A binder for this site on a lipocalin-like domain-containing protein from Dyadobacter has to cover a chemically mixed surface. Aromatic and aliphatic side chains lie among hydroxyls, amides and charges, spread over strands and loops, so burying the nonpolar groups risks depriving their polar neighbours of water. The binder is a helical miniprotein of 82 residues. Every structure and outcome here is computed by prediction, and none is measured in a laboratory.

Target sequence: MRKLAILFFALGIFSCKKDKESFAPENYLFSAEKNDEKWTGTTEISLQAPDSDTLTLLFKANNSNEVLWVKIKFNEIGSYPLKGNQAGYYSTVGGDVISSNYVMANGDVGHLTVTKYNPAQKLIEGTFDISLTKQYANPENNINILKFANGCFKWKLLK

Starting binder: SDDEEVKNFSMLDLMHLMALVDDPEMQDRLKKVADKIQRIKEKLKDPDISPEERAEYLRQLRPLIREYRALKREYEERLRRQ

Here is the predicted structure of the unmutated complex.
């Protein structure tokens, strides 16, 4: 009985955090809940041009067919409230056509926190909570809000 | 060839570029071309489309893909001019 309880902790609660995130070679994962369902994938972080300190984070799931993106004016460890065009979500059918697009509307709340930053190792870790409103879907769906909760990510800059 | 231009186009690549760009003018130009491409690709997915309609939509699609690629090159050049 107790062996199974320990196993469930290792699988469920800490999928992105300390106990599962060893110092293995590939630390480009994220985990979140999307409308209360487990939603996991890979993290891509892109630096903007040198005359901009905008950092773009892409959380890619389902073979990159779903992308939650976030833009912040990066200033290392800290808290980043999100508004307007700083976050969004899109989905495609096999990379061919857009199937849905969700944006930050009035009343939506978004927050990204950088909890670890190691420039020598080019490593960034953090959390996010983001609410988005449907702008477009084809085929039509009845999902008017996407709520990304308990998000966590780890990323090491690609060479 | 022109057929290779269409075959090698990816809506994911366009959406990725639109997510990366932070210049409002370029974002607007990308959005306009993306919307036009999306509408044409939706028409091309209709299984009842006639061969004549398909040919016309492909003809319309090519210059839009070229416009996207020109915007992508413009973005990449701005990055290099830093």
């Amino acid at each position: 009985m107790r062996k199974l309880a320990i196993l469930f902790f290792a699988l469920g609660i800490f999928s992105c955090k300390k106990d599962k995130e060893s110092f293995a070679p590939e630390n480009y994962l994220f985990s979140a809940e999307k409308n209360d369902e487990k939603w996991t994938g890979t993290t891509e972080i892109s630096l903007q041009a040198p005359d901009s300190d905008t950092l773009t984070l892409l959380f890619k799931a389902n073979n990159s067919n779903e992308v939650l993106w976030v833009k912040i004016k990066f200033n290392e460890i800290g808290s980043y409230p999100l508004k307007g065009n700083q976050a969004g979500y899109y989905s495609t059918v096999g990379g061919d056509v857009i199937s849905s697009n969700y944006v930050m509307a009035n009343g939506d709340v978004g927050h990204l926190t950088v909890t670890k930053y190691n420039p020598a190792q080019k490593l960034i870790e953090g959390t996010f909570d983001i609410s988005l409103t449907k702008q477009y879907a084809n085929p039509e769906n009845n999902i008017n809000i996407l709520k990304f909760a308990n998000g966590c990510f780890k990323w090491k800059l690609l060479k | 060839s022109d057929d290779e231009e269409v075959k090698n186009f990816s809506m994911l690549d366009l959406m990725h570029l639109m997510a990366l760009v932070d210049d409002p003018e370029m974002q607007d130009r990308l959005k306009k071309v993306a919307d036009k491409i999306q509408r044409i690709k939706e028409k091309l997915k209709d299984p009842d489309i006639s061969p004549e309609e398909r040919a016309e939509y492909l003809r319309q699609l090519r210059p839009l893909i070229r416009e996207y690629r020109a915007l992508k090159r413009e973005y990449e050049e701005r990055l290099r001019r830093q």

In the starting model, the binder's second helix lays Met11, Met15 and Ala19 against target residues that include Ile98, Tyr90 and Trp69. Its third helix presents Lys41 and Lys45 to the target's Asp96, and its fourth reaches the target's Ala49. Each step applies several binder edits to the running best and is compared with it.

Step 1 combines D22E and K45R, and comes out ahead in the prediction. In the loop after the binder's second helix, Asp22 forms a hydrogen bond with the target's Ser52. Glu22, a methylene longer, keeps that bond and also reaches the target's Thr54, both touching it and bonding to it. The binder's Arg45 inherits the lysine's salt bridge to target Asp96 and its contact with Val97. The longer reach of the glutamate is the visible difference, although the edits are not tested apart. Both are carried forward.

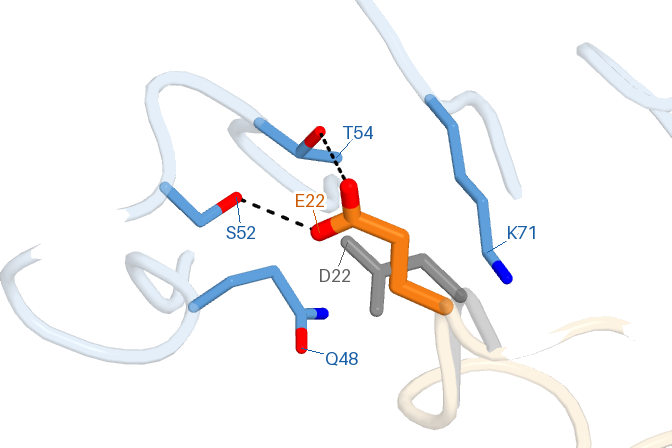
D22E near the target's Ser52 and Thr54, with the old side chain in gray, the new one in orange and target residues in blue. Here and below, any dashes link polar atoms that lie close in one sampled model; some don't hold up in repeat predictions, and the text doesn't count them.

Step 2, M15Q with Y75R, is predicted to weaken binding. The binder's Gln15 lies against the target's Tyr90 and Ile98 just as the methionine does, but it puts a polar amide on a largely nonpolar patch, which probably carries a desolvation cost. In the fourth helix, Arg75 gives up the tyrosine's faint contact with target Gln48. Contacts with the target's Glu44 and Ala49 also lapse, and the edits are dropped.

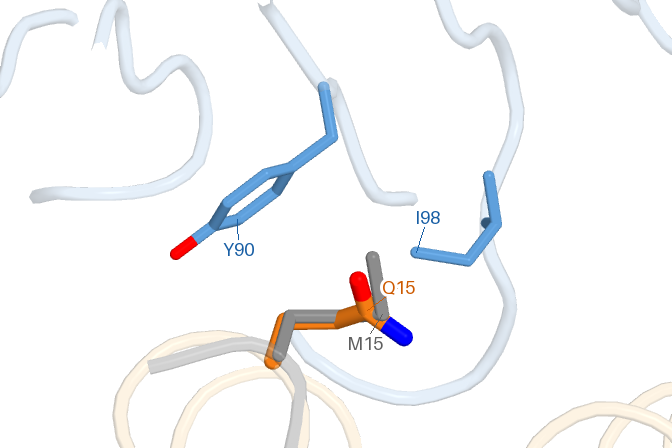
M15Q beside the target's Tyr90 and Ile98.

In step 3, L12T and A19I, both in the second helix, give a predicted gain. The binder's Ile19 keeps the alanine's contact with target Trp69 and its backbone hydrogen bond to Lys71, and now rests against that lysine as well. A larger nonpolar side chain plausibly fills this space better. Thr12 only grazes the target, whereas the leucine covers its Ser64, Thr92 and Gly95. The pair advances even though the binder's His16 loses target Glu44 and its Val21 loses a backbone bond to target Lys71. Both edits join the running best.

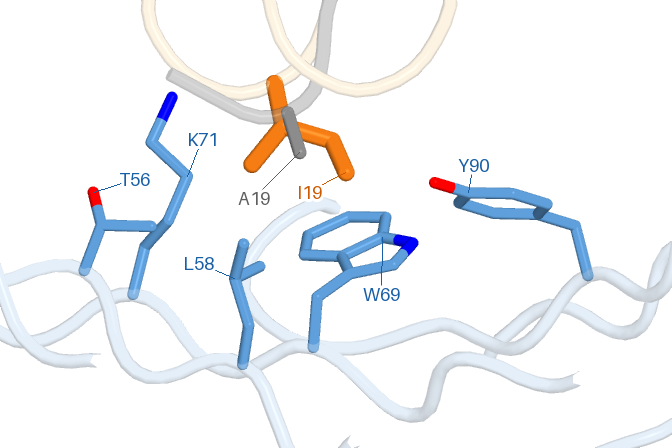
A19I among the target's Leu58, Trp69, Lys71 and Tyr90.

Step 4 tries L20M and E42D, and predicted binding is essentially unchanged. The binder's Met20 preserves the backbone hydrogen bond to target Gln48 and adds contact with Thr56, while its Asp42 bonds to the target's Tyr136 and Asn138 as the glutamate does. Gains and losses elsewhere may offset each other. Neither edit is kept.

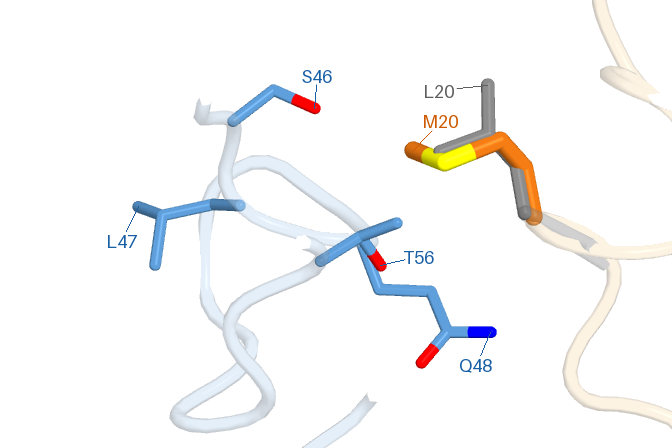
L20M near the target's Ser46, Gln48 and Thr56.

With K41F and E42R in step 5, predicted binding is much weaker. The binder's Phe41 still touches target Asp96 but cannot form the lysine's salt bridge. Its Arg42 trades the bond to target Asn138 for contacts with Val97 and the Ile98 backbone, and its Arg45 loses both Asp96 and Val97. The target's aspartate is thus left without either cationic partner, a likely reason for the loss. The edits are discarded.

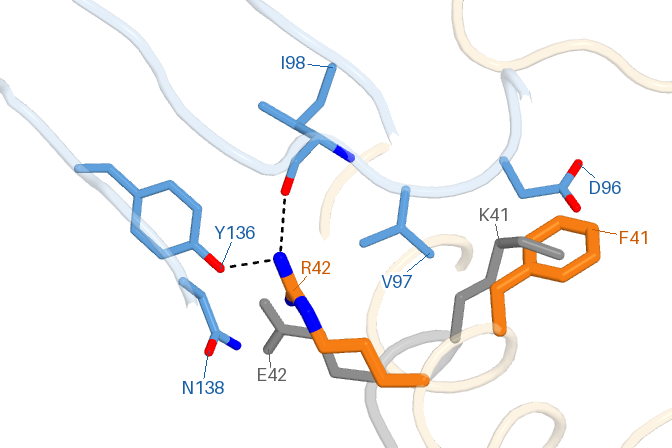
K41F and E42R facing the target's Asp96, Val97, Tyr136 and Asn138.

Step 6 pairs E22H with L79E, and the calculation shows no clear preference. The binder's His22 loses the hydrogen bond to target Thr54, and its Glu79 only brushes the target's Ala49, on which the leucine rests. These contacts appear dispensable in this setting, and the running best stands.

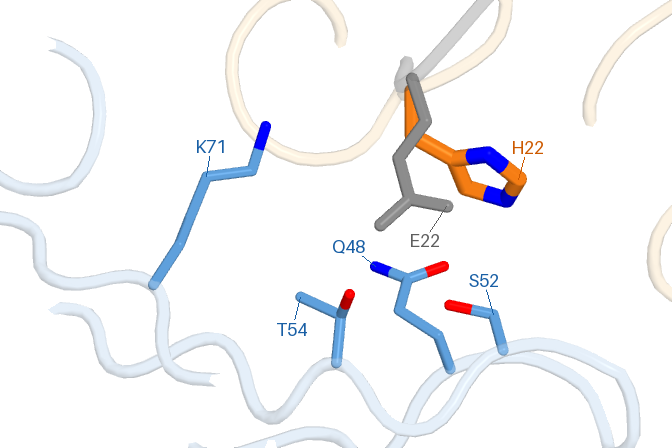
E22H near the target's Gln48, Ser52 and Thr54.

Step 7, E22T with Q38Y, brings a large predicted loss. The model no longer places the binder with confidence, so the new contacts cannot be read. In the running best, the binder's Gln38 lies against the target's Val97 and Ile98 and bonds to the Ile98 backbone, an arrangement that a bulky, rigid tyrosine may be unable to copy. The shorter threonine at binder position 22 could also contribute. Neither is retained.

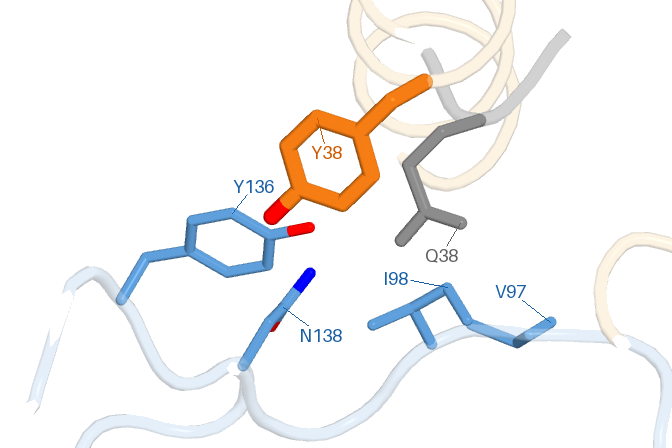
Q38Y beside the target's Val97, Ile98 and Tyr136.

The edits of step 8, F9L, H16Q and R45E, are together disfavored by the calculation. The binder's Leu9 hardly meets the target, and its Gln16 keeps the contact with target Leu58 while adding a hydrogen bond to Lys60. Its Glu45, however, sets a negative charge close to target Asp96, where the arginine makes a salt bridge. Repulsion is the most natural explanation, although the binder's Gln38 and Glu42 also lose contacts. The set is abandoned.

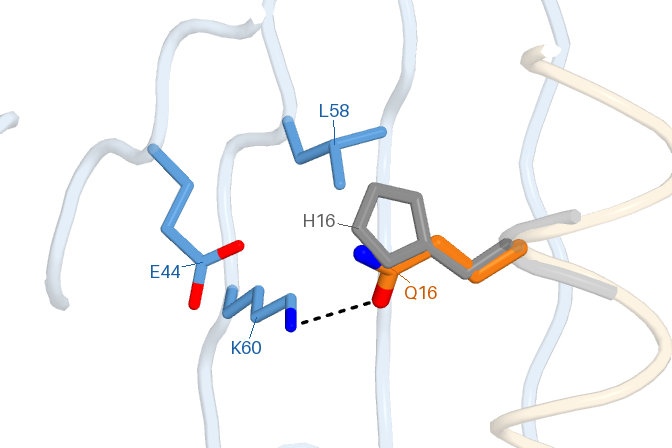
H16Q near the target's Glu44, Leu58 and Lys60.

Step 9 introduces E22D, E42D and Y75F, and comes out behind in the prediction. The binder's Asp22 falls short of target Thr54, its Asp42 still bonds to target Tyr136 and Asn138, and its Phe75 makes no lasting contact. Since step 6 loses the Thr54 bond without penalty, that loss is an incomplete explanation. The salt bridge from binder Arg45 to target Asp96 also disappears and may matter more. None of these edits is kept.

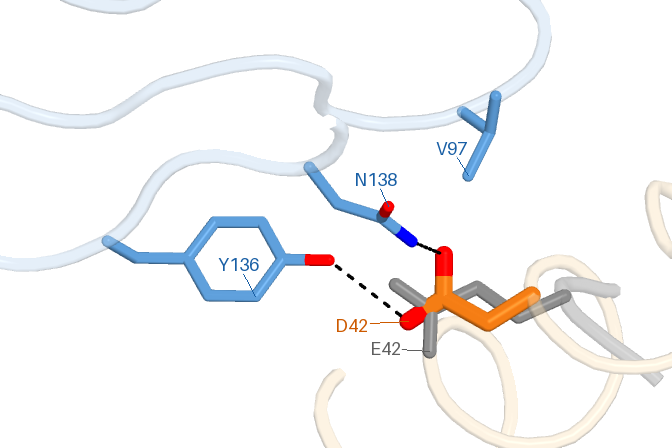
E42D near the target's Val97, Tyr136 and Asn138.

Predicted binding is stronger in step 10, with H16N, E42Q and L79Q. The binder's Asn16 stays against target Leu58 and forms a new hydrogen bond with Tyr90, a residue that the binder's Thr12 backbone and Ile19 now engage too. Binder Gln42 gives up the bonds to target Tyr136 and Asn138 and settles against Val97, while binder Gln79 exchanges contact with target Ala49 for a bond to the Gln48 backbone. Closer organization around the target's tyrosine at position 90 is a plausible source of the gain, but no single edit can be credited. All three are carried forward.

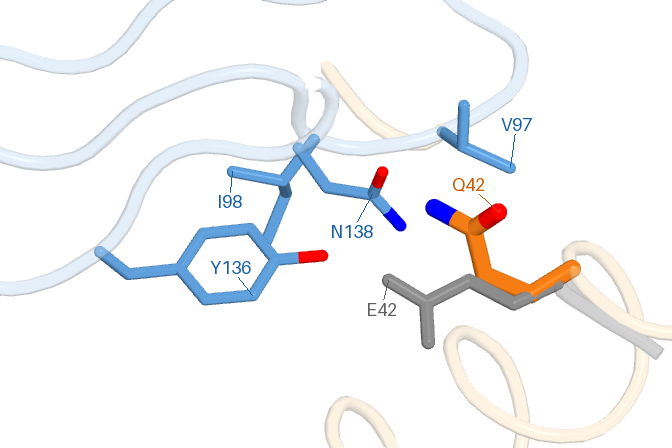
E42Q beside the target's Val97, Tyr136 and Asn138.

Step 11, L20K with R78Q, leaves the prediction about level. The binder's Lys20 replaces the leucine's contacts against target Gln48 and Thr56 with a salt bridge to Glu44 and a backbone bond to Gln48, apparently an even exchange. Binder position 78 has no regular partner before or after. The running best is unchanged.

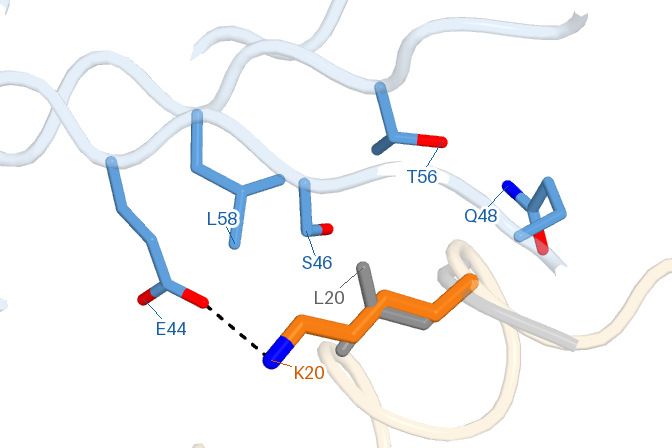
L20K near the target's Glu44, Gln48 and Thr56.

In step 12, M11E, E22H and K41R are strongly disfavored by the calculation, which yields no reliable placement of the binder. Histidine at binder position 22 is tolerated in step 6, and arginine preserves the charge at 41, so suspicion falls on position 11. The methionine there touches target Ile98 and bonds backbone to backbone with Gly95, and a carboxylate would sit poorly by that nonpolar side chain and the nearby Asp96. This remains an inference, and all three edits are dropped.

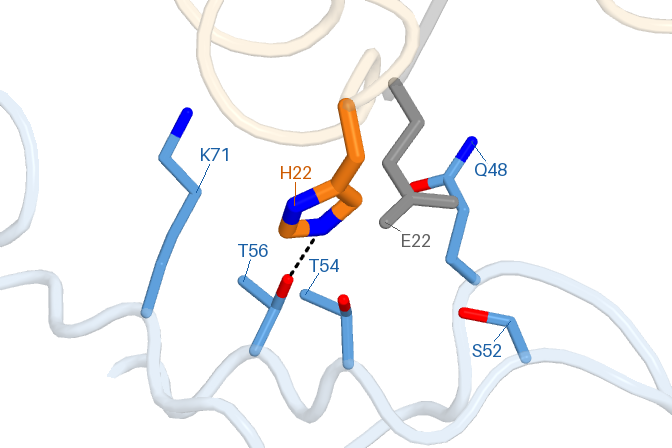
E22H near the target's Gln48, Ser52 and Thr54.

Step 13 combines L20K with L58E and produces neither a predicted gain nor a loss. The binder's Lys20 again pairs with target Glu44. The binder's own position 58, in its fourth helix, holds no persistent contact as either residue. The edits are not adopted.

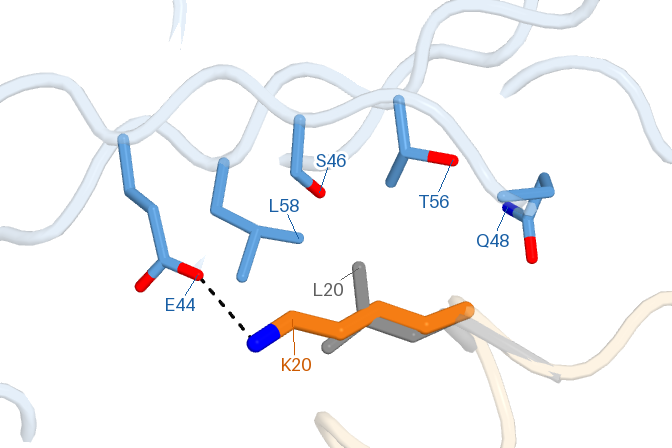
L20K among the target's Glu44, Ser46 and Thr56.

For K7R and L20K in step 14, predicted binding is about the same. Binder position 7, in the first helix, does not engage the target, and the lysine at 20 repeats its contacts from step 11. The running best stays.

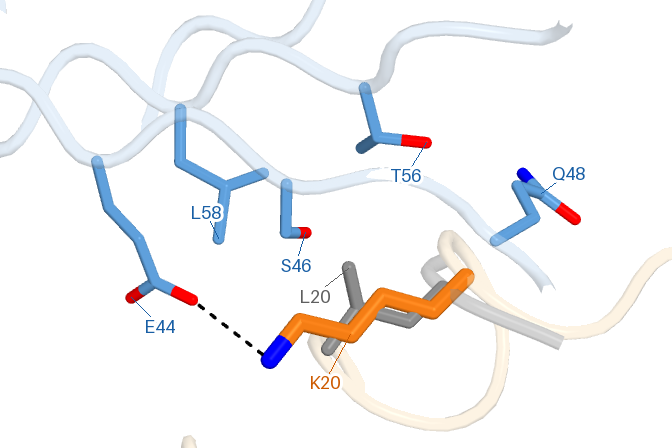
L20K beside the target's Glu44, Gln48 and Leu58.

Step 15 makes L20K, V21A and R69K, with no appreciable predicted effect. Binder position 21 only skims the target's Gln48 and Lys71 as valine or alanine, and binder position 69 has no stable partner. The recurring salt bridge to target Glu44 seems to be worth roughly what the leucine's contacts are. These edits are set aside.

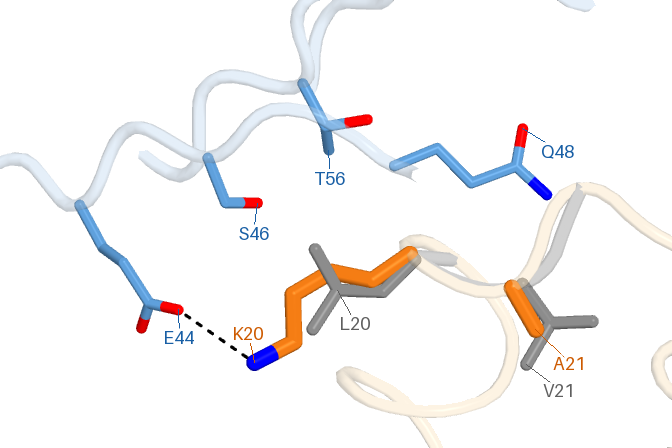
L20K and V21A near the target's Glu44, Gln48 and Thr56.

Step 16, E22Q with K41E, results in a predicted loss. The binder's Gln22 remains against target Gln48 but no longer bonds to Ser52 or Thr54. Its Glu41 touches target Val97 and forfeits the salt bridge to Asp96. The charge reversal is the likelier cause, in line with steps 5 and 8, though it is not isolated. Both edits are discarded.

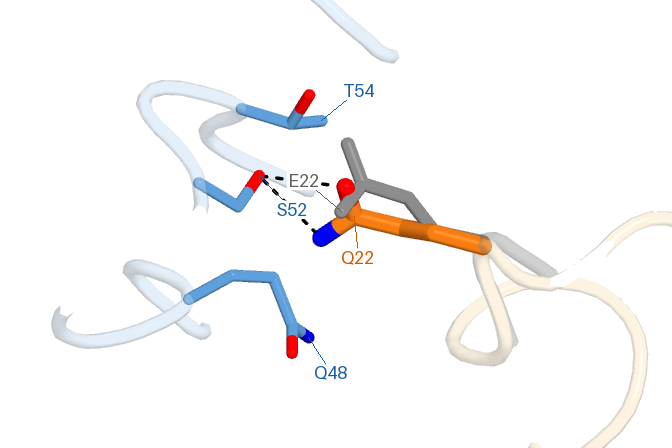
E22Q near the target's Gln48, Ser52 and Thr54.

In step 17, L20I and Q42M come out roughly even with the running best in the prediction. The binder's Ile20 shifts from the target's Gln48 and Thr56 to Ser46, and its Met42 lies against target Val97 as the glutamine does, suggesting that the amide is not essential there. Neither edit is kept.

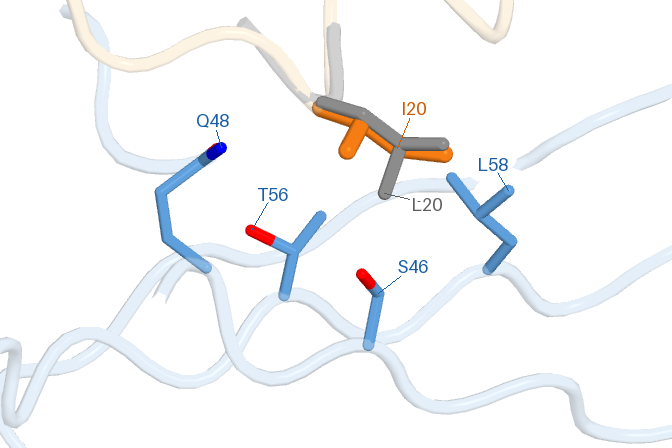
L20I among the target's Ser46, Gln48 and Thr56.

Step 18 applies I40L and P47K, and the prediction scarcely moves. Neither binder position, in the third helix or the loop after it, keeps in contact with the target before or after, so the running best is retained.

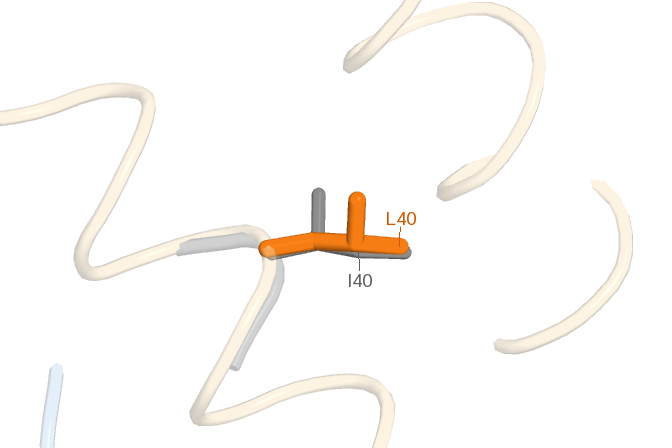
I40L, with no target residue close enough to be drawn.

The best design overall is that of step 10, which carries L12T, H16N, A19I, D22E, E42Q, K45R and L79Q. Its predicted binding is much stronger than that of the starting design, and its interface is modelled with confidence.

Final binder: SDDEEVKNFSMTDLMNLMILVEDPEMQDRLKKVADKIQRIKQKLRDPDISPEERAEYLRQLRPLIREYRALKREYEERQRRQ

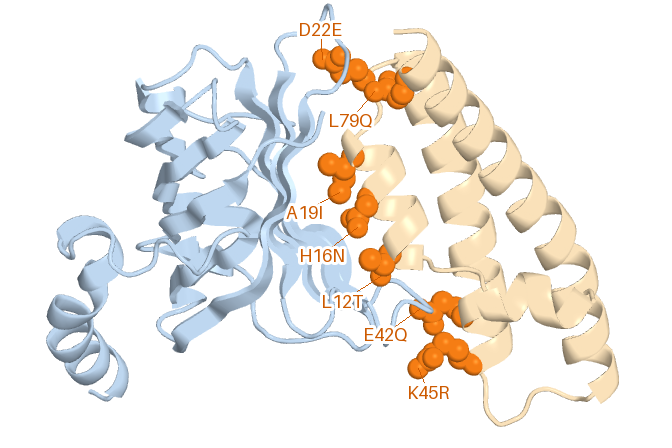
The final complex, with the target in pale blue, the binder in pale orange and the side chains that differ from the start as orange spheres.

Allowing that every edit is tested in company, the predictions favor a binder that covers the target's Tyr90, Ile98, Trp69 and Leu58 with nonpolar side chains, here Met11, Met15 and Ile19, and offers Tyr90 polar partners through Asn16 and the Thr12 backbone. They favor positive charges at binder positions 41 and 45 facing target Asp96, and a glutamine at 38 that can reach the target's Ile98 backbone. At the edge, the binder's Glu22 and Gln79 supply hydrogen bonds, though both positions tolerate some change, and position 20 accepts nonpolar residues or lysine. Position 42 is well served by glutamine or methionine against target Val97. The calculations disfavor designs that put polar or acidic side chains at binder positions 11 and 15, a bulky ring at 38, or an acid or aromatic in place of the cations that meet the target's Asp96.